# A nanobody against bacterial lactoylglutathione lyase

An isoleucine on a strand of bacterial lactoylglutathione lyase offered the starting nanobody a nonpolar foothold, against which tryptophan and methionine side chains gathered. All structures and binding outcomes described here were predicted by computer, not measured.

Target: MKLKFNHIGIACENISEVIVFLESTFNIVSKSKIIYHENHGVDACLLTNDDGTNIELVSGKNIESFVKKKQFLYHSCWEVNNIETAIKNFCDNDAVLISEPKESLLFNNRKVAFLYTSVGILELLESE

Starting nanobody: EVQLVESGGGLVQAGGSLRLSCVASGITIQDLWTAWYRQPPGNERDWVATINGDATTYADSVKGRFTVSRDNAKNTLYLQMNSLEPEDTATYYCWDMDYAIWGQGTLVTVSS

Backbone model:
């Protein structure tokens, strides 16, 4: 199974404030619109630093607990060729699926799923 | 000692209803990411529904039929299952993300 790193995910109380911080401290070269994901009950925004690192900002009730616990860096996202096969492989190795595969508007309707693992929460993003 | 104990499973006819309970001890589940899973006979354990604070989410297969809820005074997670189908036959588990612990499970059998 081939994995390609895509982004880190940051839990935010206020996405707009974190955007201001990142634009003032990093060298942001790309910023998406803030997009609401009804399936996950969150807002999200994707930024790219000049070194190519992608940063996803997420806010909303479904991630509020991470903000309250100050667990701001709460997931990493990895691309996979087939999301169902990857989910099975991770779960055969003690990962726990915490959201089933759903299309993501932020990623052009590519399927995403979240897993609880011994190395933190992983998001899987299906390759185009 | 942290424990999750499921109850309320049993035999029910298709179209029927059951309410499952998951009583937590040693932790307070009010603000935790807690969820129901199910394992059909001979199959993998599937995610069913999550409650995290006031946010709830559901697998497509149960949306509109199942409702997850929590009673904070009783430290208990519930799964209300309506319009049950034979495909809902499984052992149902509760799980808590913060402690990464499972309950022992409660068997639900839906007869046609």
């Amino acid at each position: 199974m081939k994995l390609k790193f895509n982004h880190i995910g940051i839990a935010c109380e206020n996405i707009s404030e974190v955007i201001v911080f990142l634009e003032s401290t990093f060298n942001i070269v790309s910023k998406s619109k803030i997009i609401y994901h009804e399936n996950h009950g969150v807002d999200a925004c994707l930024l790219t630093n000049d070194d190519g690192t992608n940063i996803e900002l997420v806010s909303g009730k479904n991630i509020e607990s991470f903000v309250k616990k100050k667990q701001f860096l709460y997931h990493s996202c990895w691309e996979v060729n087939n999301i169902e096969t990857a989910i099975k492989n991770f779960c055969d190795n003690d990962a726990v699926l915490i959201s089933e595969p759903k299309e993501s508007l932020l990623f052009n309707n590519r399927k995403v799923a979240f897993l609880y693992t011994s190395v933190g929460i992983l998001e899987l993003l299906e390759s185009e | 000692e942290v424990q999750l104990v499921e109850s309320g499973g049993g035999l029910v006819q298709a179209g029927g209803s059951l309410r499952l309970s998951c009583v937590a001890s040693g932790i307070t589940i009010q603000d935790l990411w807690t969820a129901w899973y199910r394992q059909p006979p001979g199959n993998e354990r599937d995610w069913v529904a999550t409650i995290n604070g006031d946010a709830t989410t559901y697998a497509d297969s149960v949306k509109g039929r199942f409702t997850v809820s929590r009673d904070n005074a009783k430290n208990t997670l519930y799964l209300q299952m309506n319009s049950l189908e034979p495909e809902d036959t499984a052992t149902y588990y509760c799980w808590d993300m913060d402690y990464a612990i499972w309950g022992q499970g409660t068997l639900v059998t839906v007869s046609s």

Numbering is sequential along each chain, and residues belong to the nanobody unless assigned to the target. W33, W95 and M97 met that isoleucine, target I98, while Y37 and W102 covered target V96. CDR2 lay beside the target's K61–N62 loop. Each variant was compared with the template, the best design up to that point.

## The strand and the neighboring loop

The first variant combined T50R and D98T. T50 in CDR2 had grazed target I98, and D98 in CDR3 had formed a salt bridge with target K69. The pair was expected to reduce affinity sharply, and no reliable pose emerged. Crowding by arginine or loss of the charge pair could have been responsible.

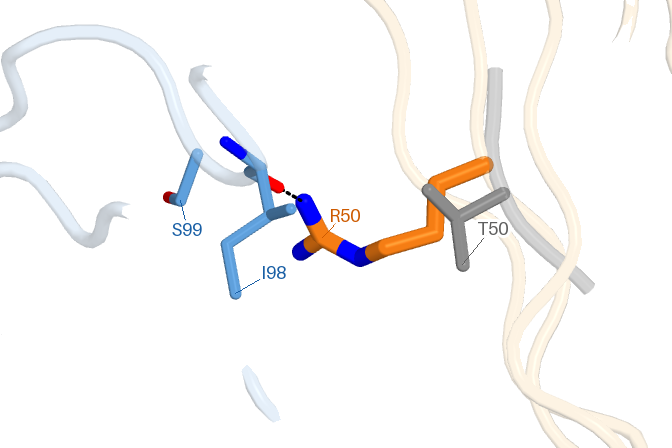
T50R near target I98 and S99, with the old side chain gray, the new one orange and target residues blue. Each close-up shows one of several predicted models, with close polar atoms joined by dashes; the text follows the consensus of the predictions, so the two can differ.

L32V shortened a CDR1 residue that brushed target K69, while N52P replaced an asparagine hydrogen-bonded to the backbone of target N62. This variant ranked better and became the template. P52 rested against target N62, and new hydrogen bonds joined the D31 backbone to target K69, W33 to the target N62 backbone, and W47 to the target I98 backbone. Proline may have stiffened CDR2 in a suitable shape, though either replacement could have contributed.

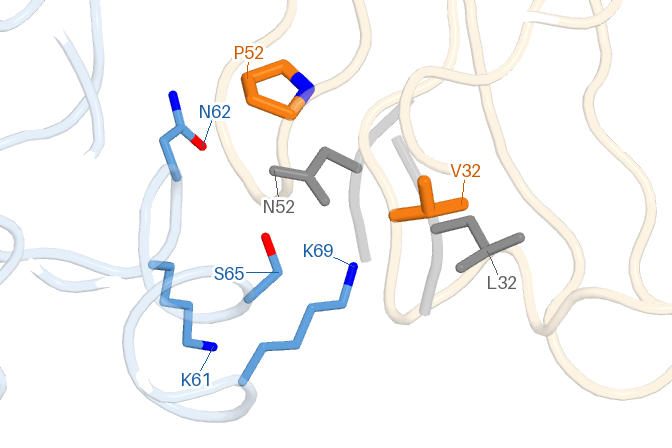
N52P and L32V with target K61, N62, S65 and K69.

P52S and T57V changed residues lying against target N62 and K102, respectively. A much weaker binder was expected. Serine bonded to the target N62 backbone, but the D54 and A55 backbones lost their bonds to that residue, and V57 only skimmed target N39 and K102. A looser CDR2 was a plausible cause.

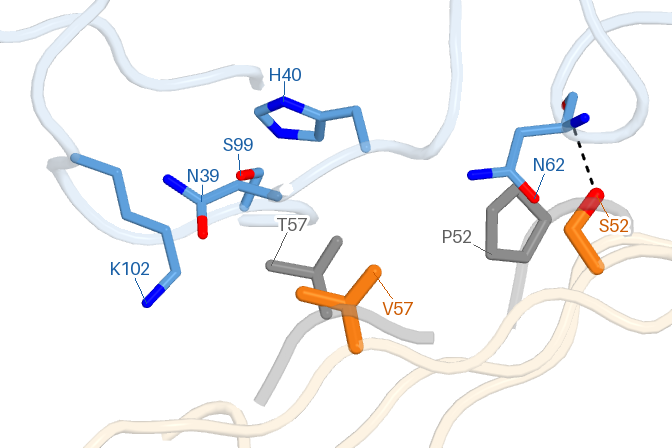
T57V and P52S with target N39, N62 and K102.

G53P and A59I altered light contacts, from G53 to target K61 and N62 and from A59 to target E100. The combination was computed to be highly unfavorable and gave no dependable pose. The turn may have needed glycine's backbone freedom, or isoleucine may have lacked room.

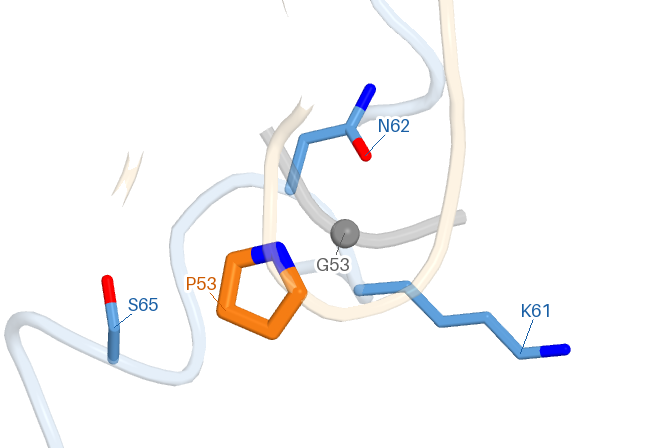
G53P beside target K61, N62 and S65.

V32L restored leucine near target K69, and D54E lengthened an aspartate that leaned on target K61 and bonded through its backbone to target N62. The variant ranked far worse. E54 made a salt bridge with target K61, while the D31 backbone switched from target K69 to S65. These contacts did not explain so large a drop.

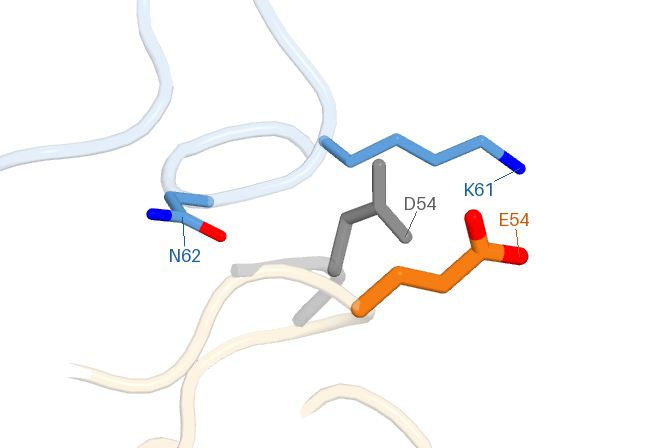
D54E beside target K61 and N62.

D54K reversed the charge next to target K61, and A59M enlarged the alanine at the edge of target E100. Affinity was expected to fall steeply. The contacts stayed essentially the same, so repulsion between the lysines or methionine's bulk could only be suspected.

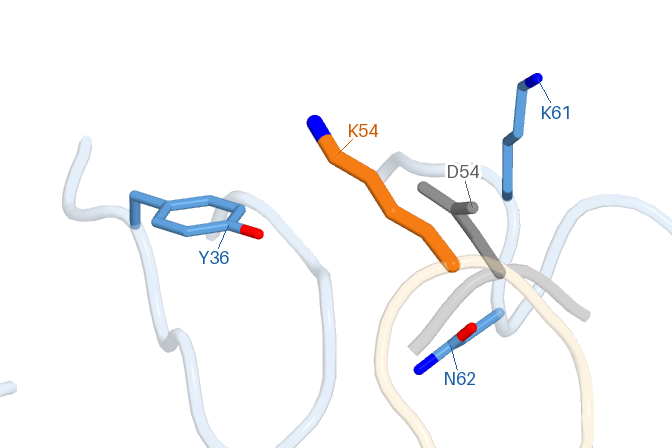
D54K with target Y36, K61 and N62.

G53S and A59Y replaced the small residues bordering the target's K61–N62 loop and E100. This design also ranked far worse. S53 bonded to target S65 and Y59 reached target H40, but backbone bonds vanished from D54 and A55 to target N62 and from Y58 to target K102. The larger side chains apparently displaced CDR2.

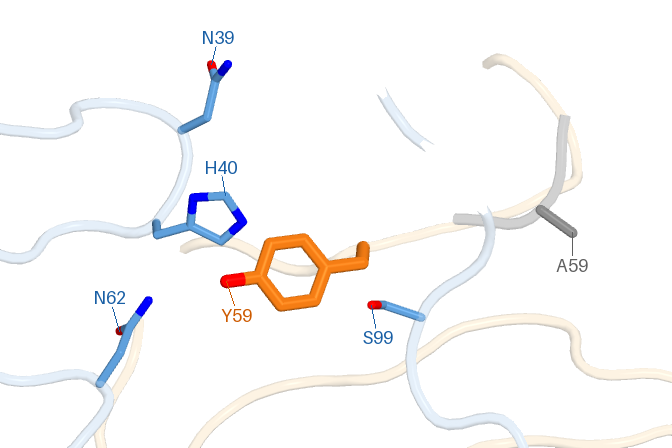
A59Y near target N39 and H40, with the old binder overlaid on the new pose.

T50P and Y58F came next. In the template, T50 bonded to the target I98 backbone, and the Y58 backbone bonded to target K102. The replacements were computed to be strongly unfavorable. P50 made no lasting contact, F58 merely brushed target E100, and W33 lost its hold on target N62 and F66. Proline lacks threonine's hydroxyl and may also have distorted the nanobody's strand.

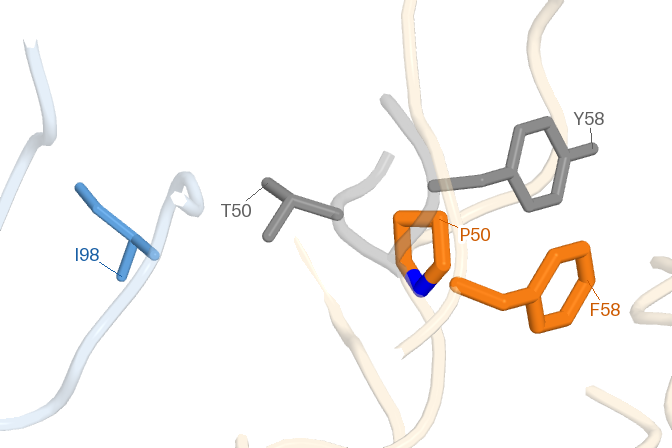
Y58F and T50P with target I98.

## The CDR2 tip and the helix contacts

V32S altered the faint contact with target K69, and A55L enlarged an alanine whose backbone bonded to target N62. Predicted affinity was about unchanged, and the template was kept. S32 had no stable partner, while L55 retained the bond and reached target G41. The effects may have been small or may have canceled.

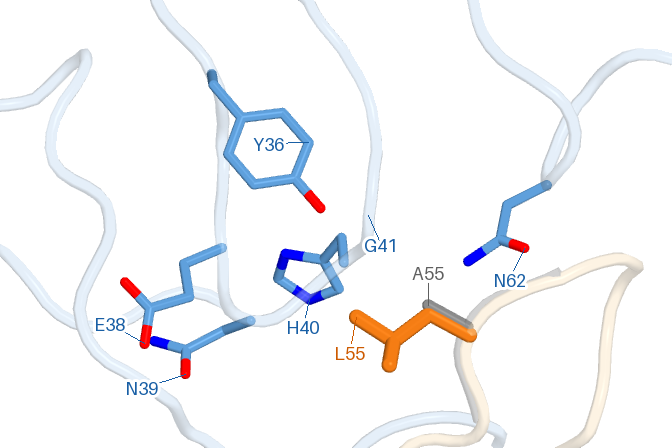
A55L among target N39, H40, G41 and N62.

T50I removed the hydroxyl bonded to the target I98 backbone, and D54N neutralized the aspartate beside target K61. The result was expected to be a far weaker binder, and it could not be placed with confidence. Both replacements were modest in shape, which suggested that the hydroxyl, the charge or both mattered.

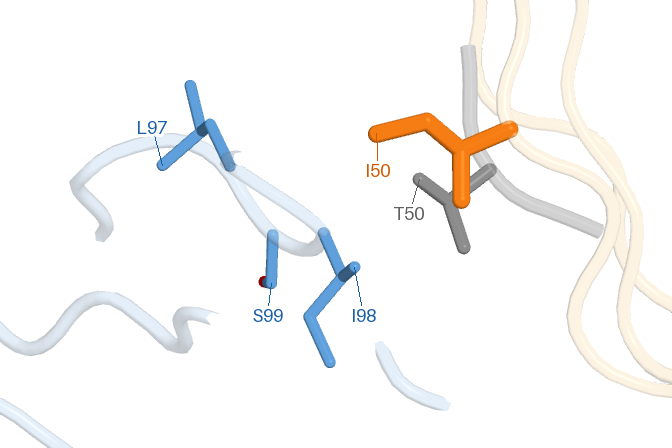
T50I beside target L97, I98 and S99.

W33L replaced the indole that lay on target F66 and I98 and bonded to the target N62 backbone, while D98E lengthened the partner of target K69. The variant ranked much worse. Glutamate preserved the salt bridge, but L33 made no persistent contact and D54 lost its backbone bond to target N62. Leucine probably could not substitute for a ring that supplied both a broad surface and a hydrogen-bond donor.

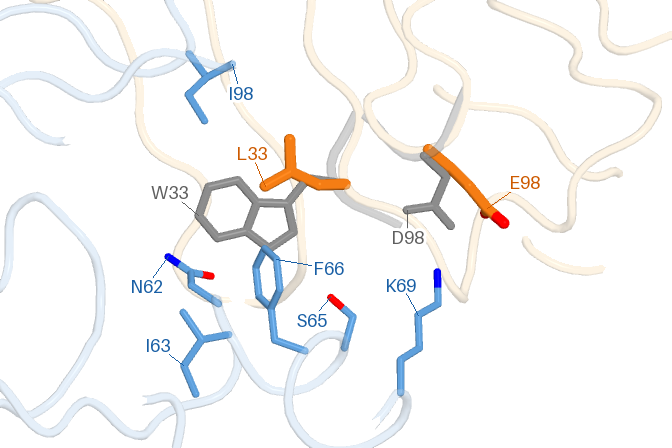
W33L and D98E with target N62, F66, K69 and I98.

P52N and A55V changed residues that met target N62, the first through its ring and the second through its backbone. Together they were expected to reduce affinity. N52 hydrogen-bonded to target N62 and V55 pressed against it, but W33 lost target N62 and F66, and W47 lost its bond to target I98. Local gains seemed to come at the expense of the tryptophans.

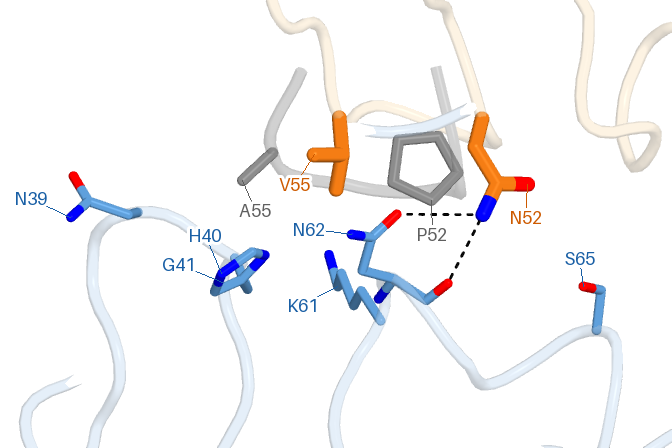
A55V and P52N with target H40, G41 and N62.

A55T, at the backbone link to target N62, accompanied D98Y, at the salt bridge to target K69. This pairing was computed to be very unfavorable. T55 kept its bond and met target G41, whereas Y98 scarcely reached target K69. The missing charge pair was the likelier cause.

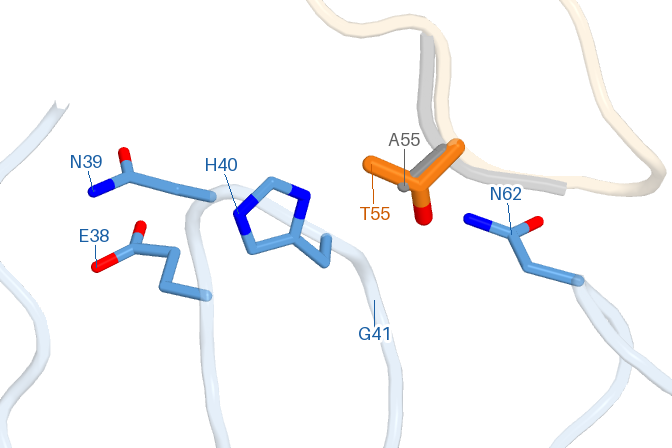
A55T among target H40, G41 and N62.

D31N and A55V replaced residues whose backbones bonded to target K69 and N62, respectively. The variant was expected to enhance affinity and became the template. Both bonds survived, V55 settled against target H40 and G41, and the G53 backbone gained a bond to target N62. With P52 present, compact valine may have filled space without unseating the loop, although its share could not be separated from that of D31N.

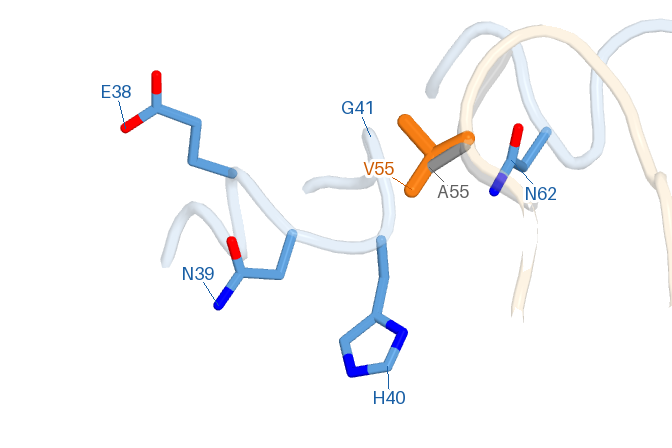
A55V among target H40, G41 and N62.

## The CDR2 turn and its flanks

P52L and Y58R exchanged the proline against target N62 and the tyrosine whose backbone bonded to target K102. The design ranked far worse, with no trustworthy pose. Losing proline's constraint could have contributed, as could placing arginine near a target lysine.

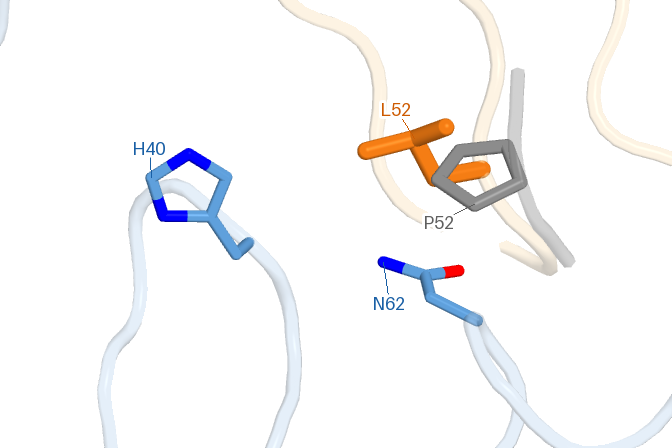
P52L with target H40 and N62.

P52L, again at the contact with target N62, was then paired with D98S, which removed the acid facing target K69. A much weaker binder was expected. No convincing pose was found, but the outcome agreed with the other variants that gave up P52 or D98.

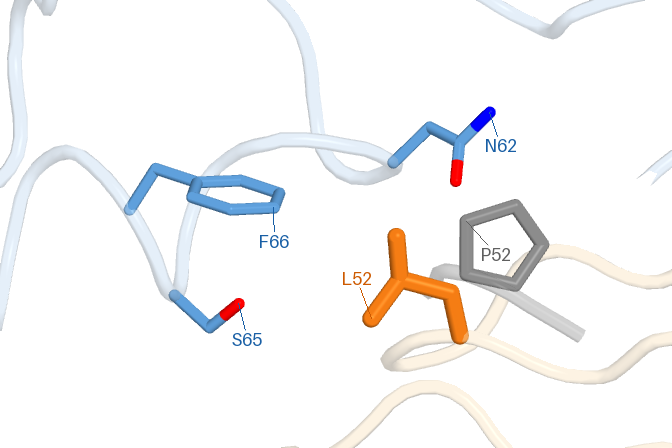
P52L with target N62, S65 and F66.

V55L lengthened the valine on target H40 and G41, and Y58L removed the aromatic ring at the backbone link to target K102. The pair was expected to reduce affinity greatly. L58 kept its bond, but L55 had no steady partner, and G53 and D54 lost their backbone bonds to target N62. Because L55 had been tolerated earlier, Y58L or the altered context was the more probable cause.

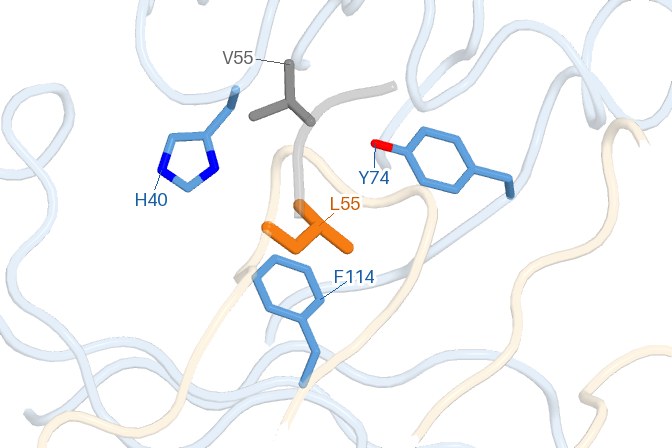
V55L with target H40, Y74 and F114, the old binder overlaid on the new pose.

P52N and G53L replaced the proline resting on target N62 and the glycine bonded to it. The variant ranked far worse. N52 bonded to the target N62 backbone and L53 met target E64, but W33 and W47 lost their bonds to the target backbone. The earlier P52N variant had lost the same bonds, suggesting that proline helped position the wider interface.

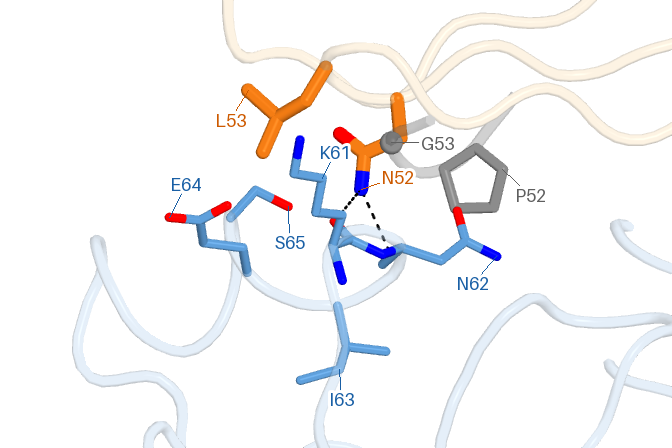
P52N and G53L with target N62, E64 and S65.

## The whole interface

The best design carried D31N, L32V, N52P and A55V. It ranked far better than the starting nanobody, and its interface was predicted with confidence.

Final nanobody: EVQLVESGGGLVQAGGSLRLSCVASGITIQNVWTAWYRQPPGNERDWVATIPGDVTTYADSVKGRFTVSRDNAKNTLYLQMNSLEPEDTATYYCWDMDYAIWGQGTLVTVSS

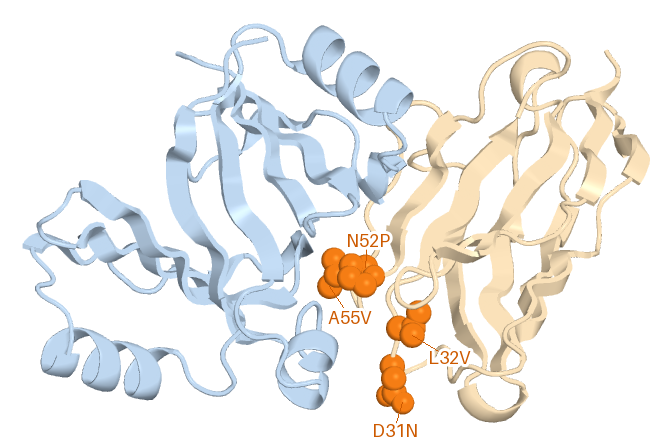
The final complex, with the target pale blue, the binder pale orange and side chains that differ from the start as orange spheres.

The predictions favored a broad nonpolar cover for the target's V96, I98 and Y116. Y37, W47, W95, M97 and W102 supplied much of it, though none was varied. W33 linked this patch to target F66 and N62, and the small hydroxyl-bearing T50 engaged the target I98 backbone.

Around target N62, they favored a proline–glycine turn at 52 and 53, with backbone hydrogen bonds from positions 53 to 55 and a compact valine at 55 against target H40 and G41. The best design also kept Y58, a small A59, and aspartates at 54 and 98 facing target K61 and K69.

Variants that replaced T50, W33, P52 or Y58, enlarged G53 or A59, or changed either aspartate, even to glutamate, all ranked worse, although paired replacements left individual blame uncertain. Above all, the predictions favored keeping the backbone hydrogen bonds intact over adding side-chain contacts that disturbed them.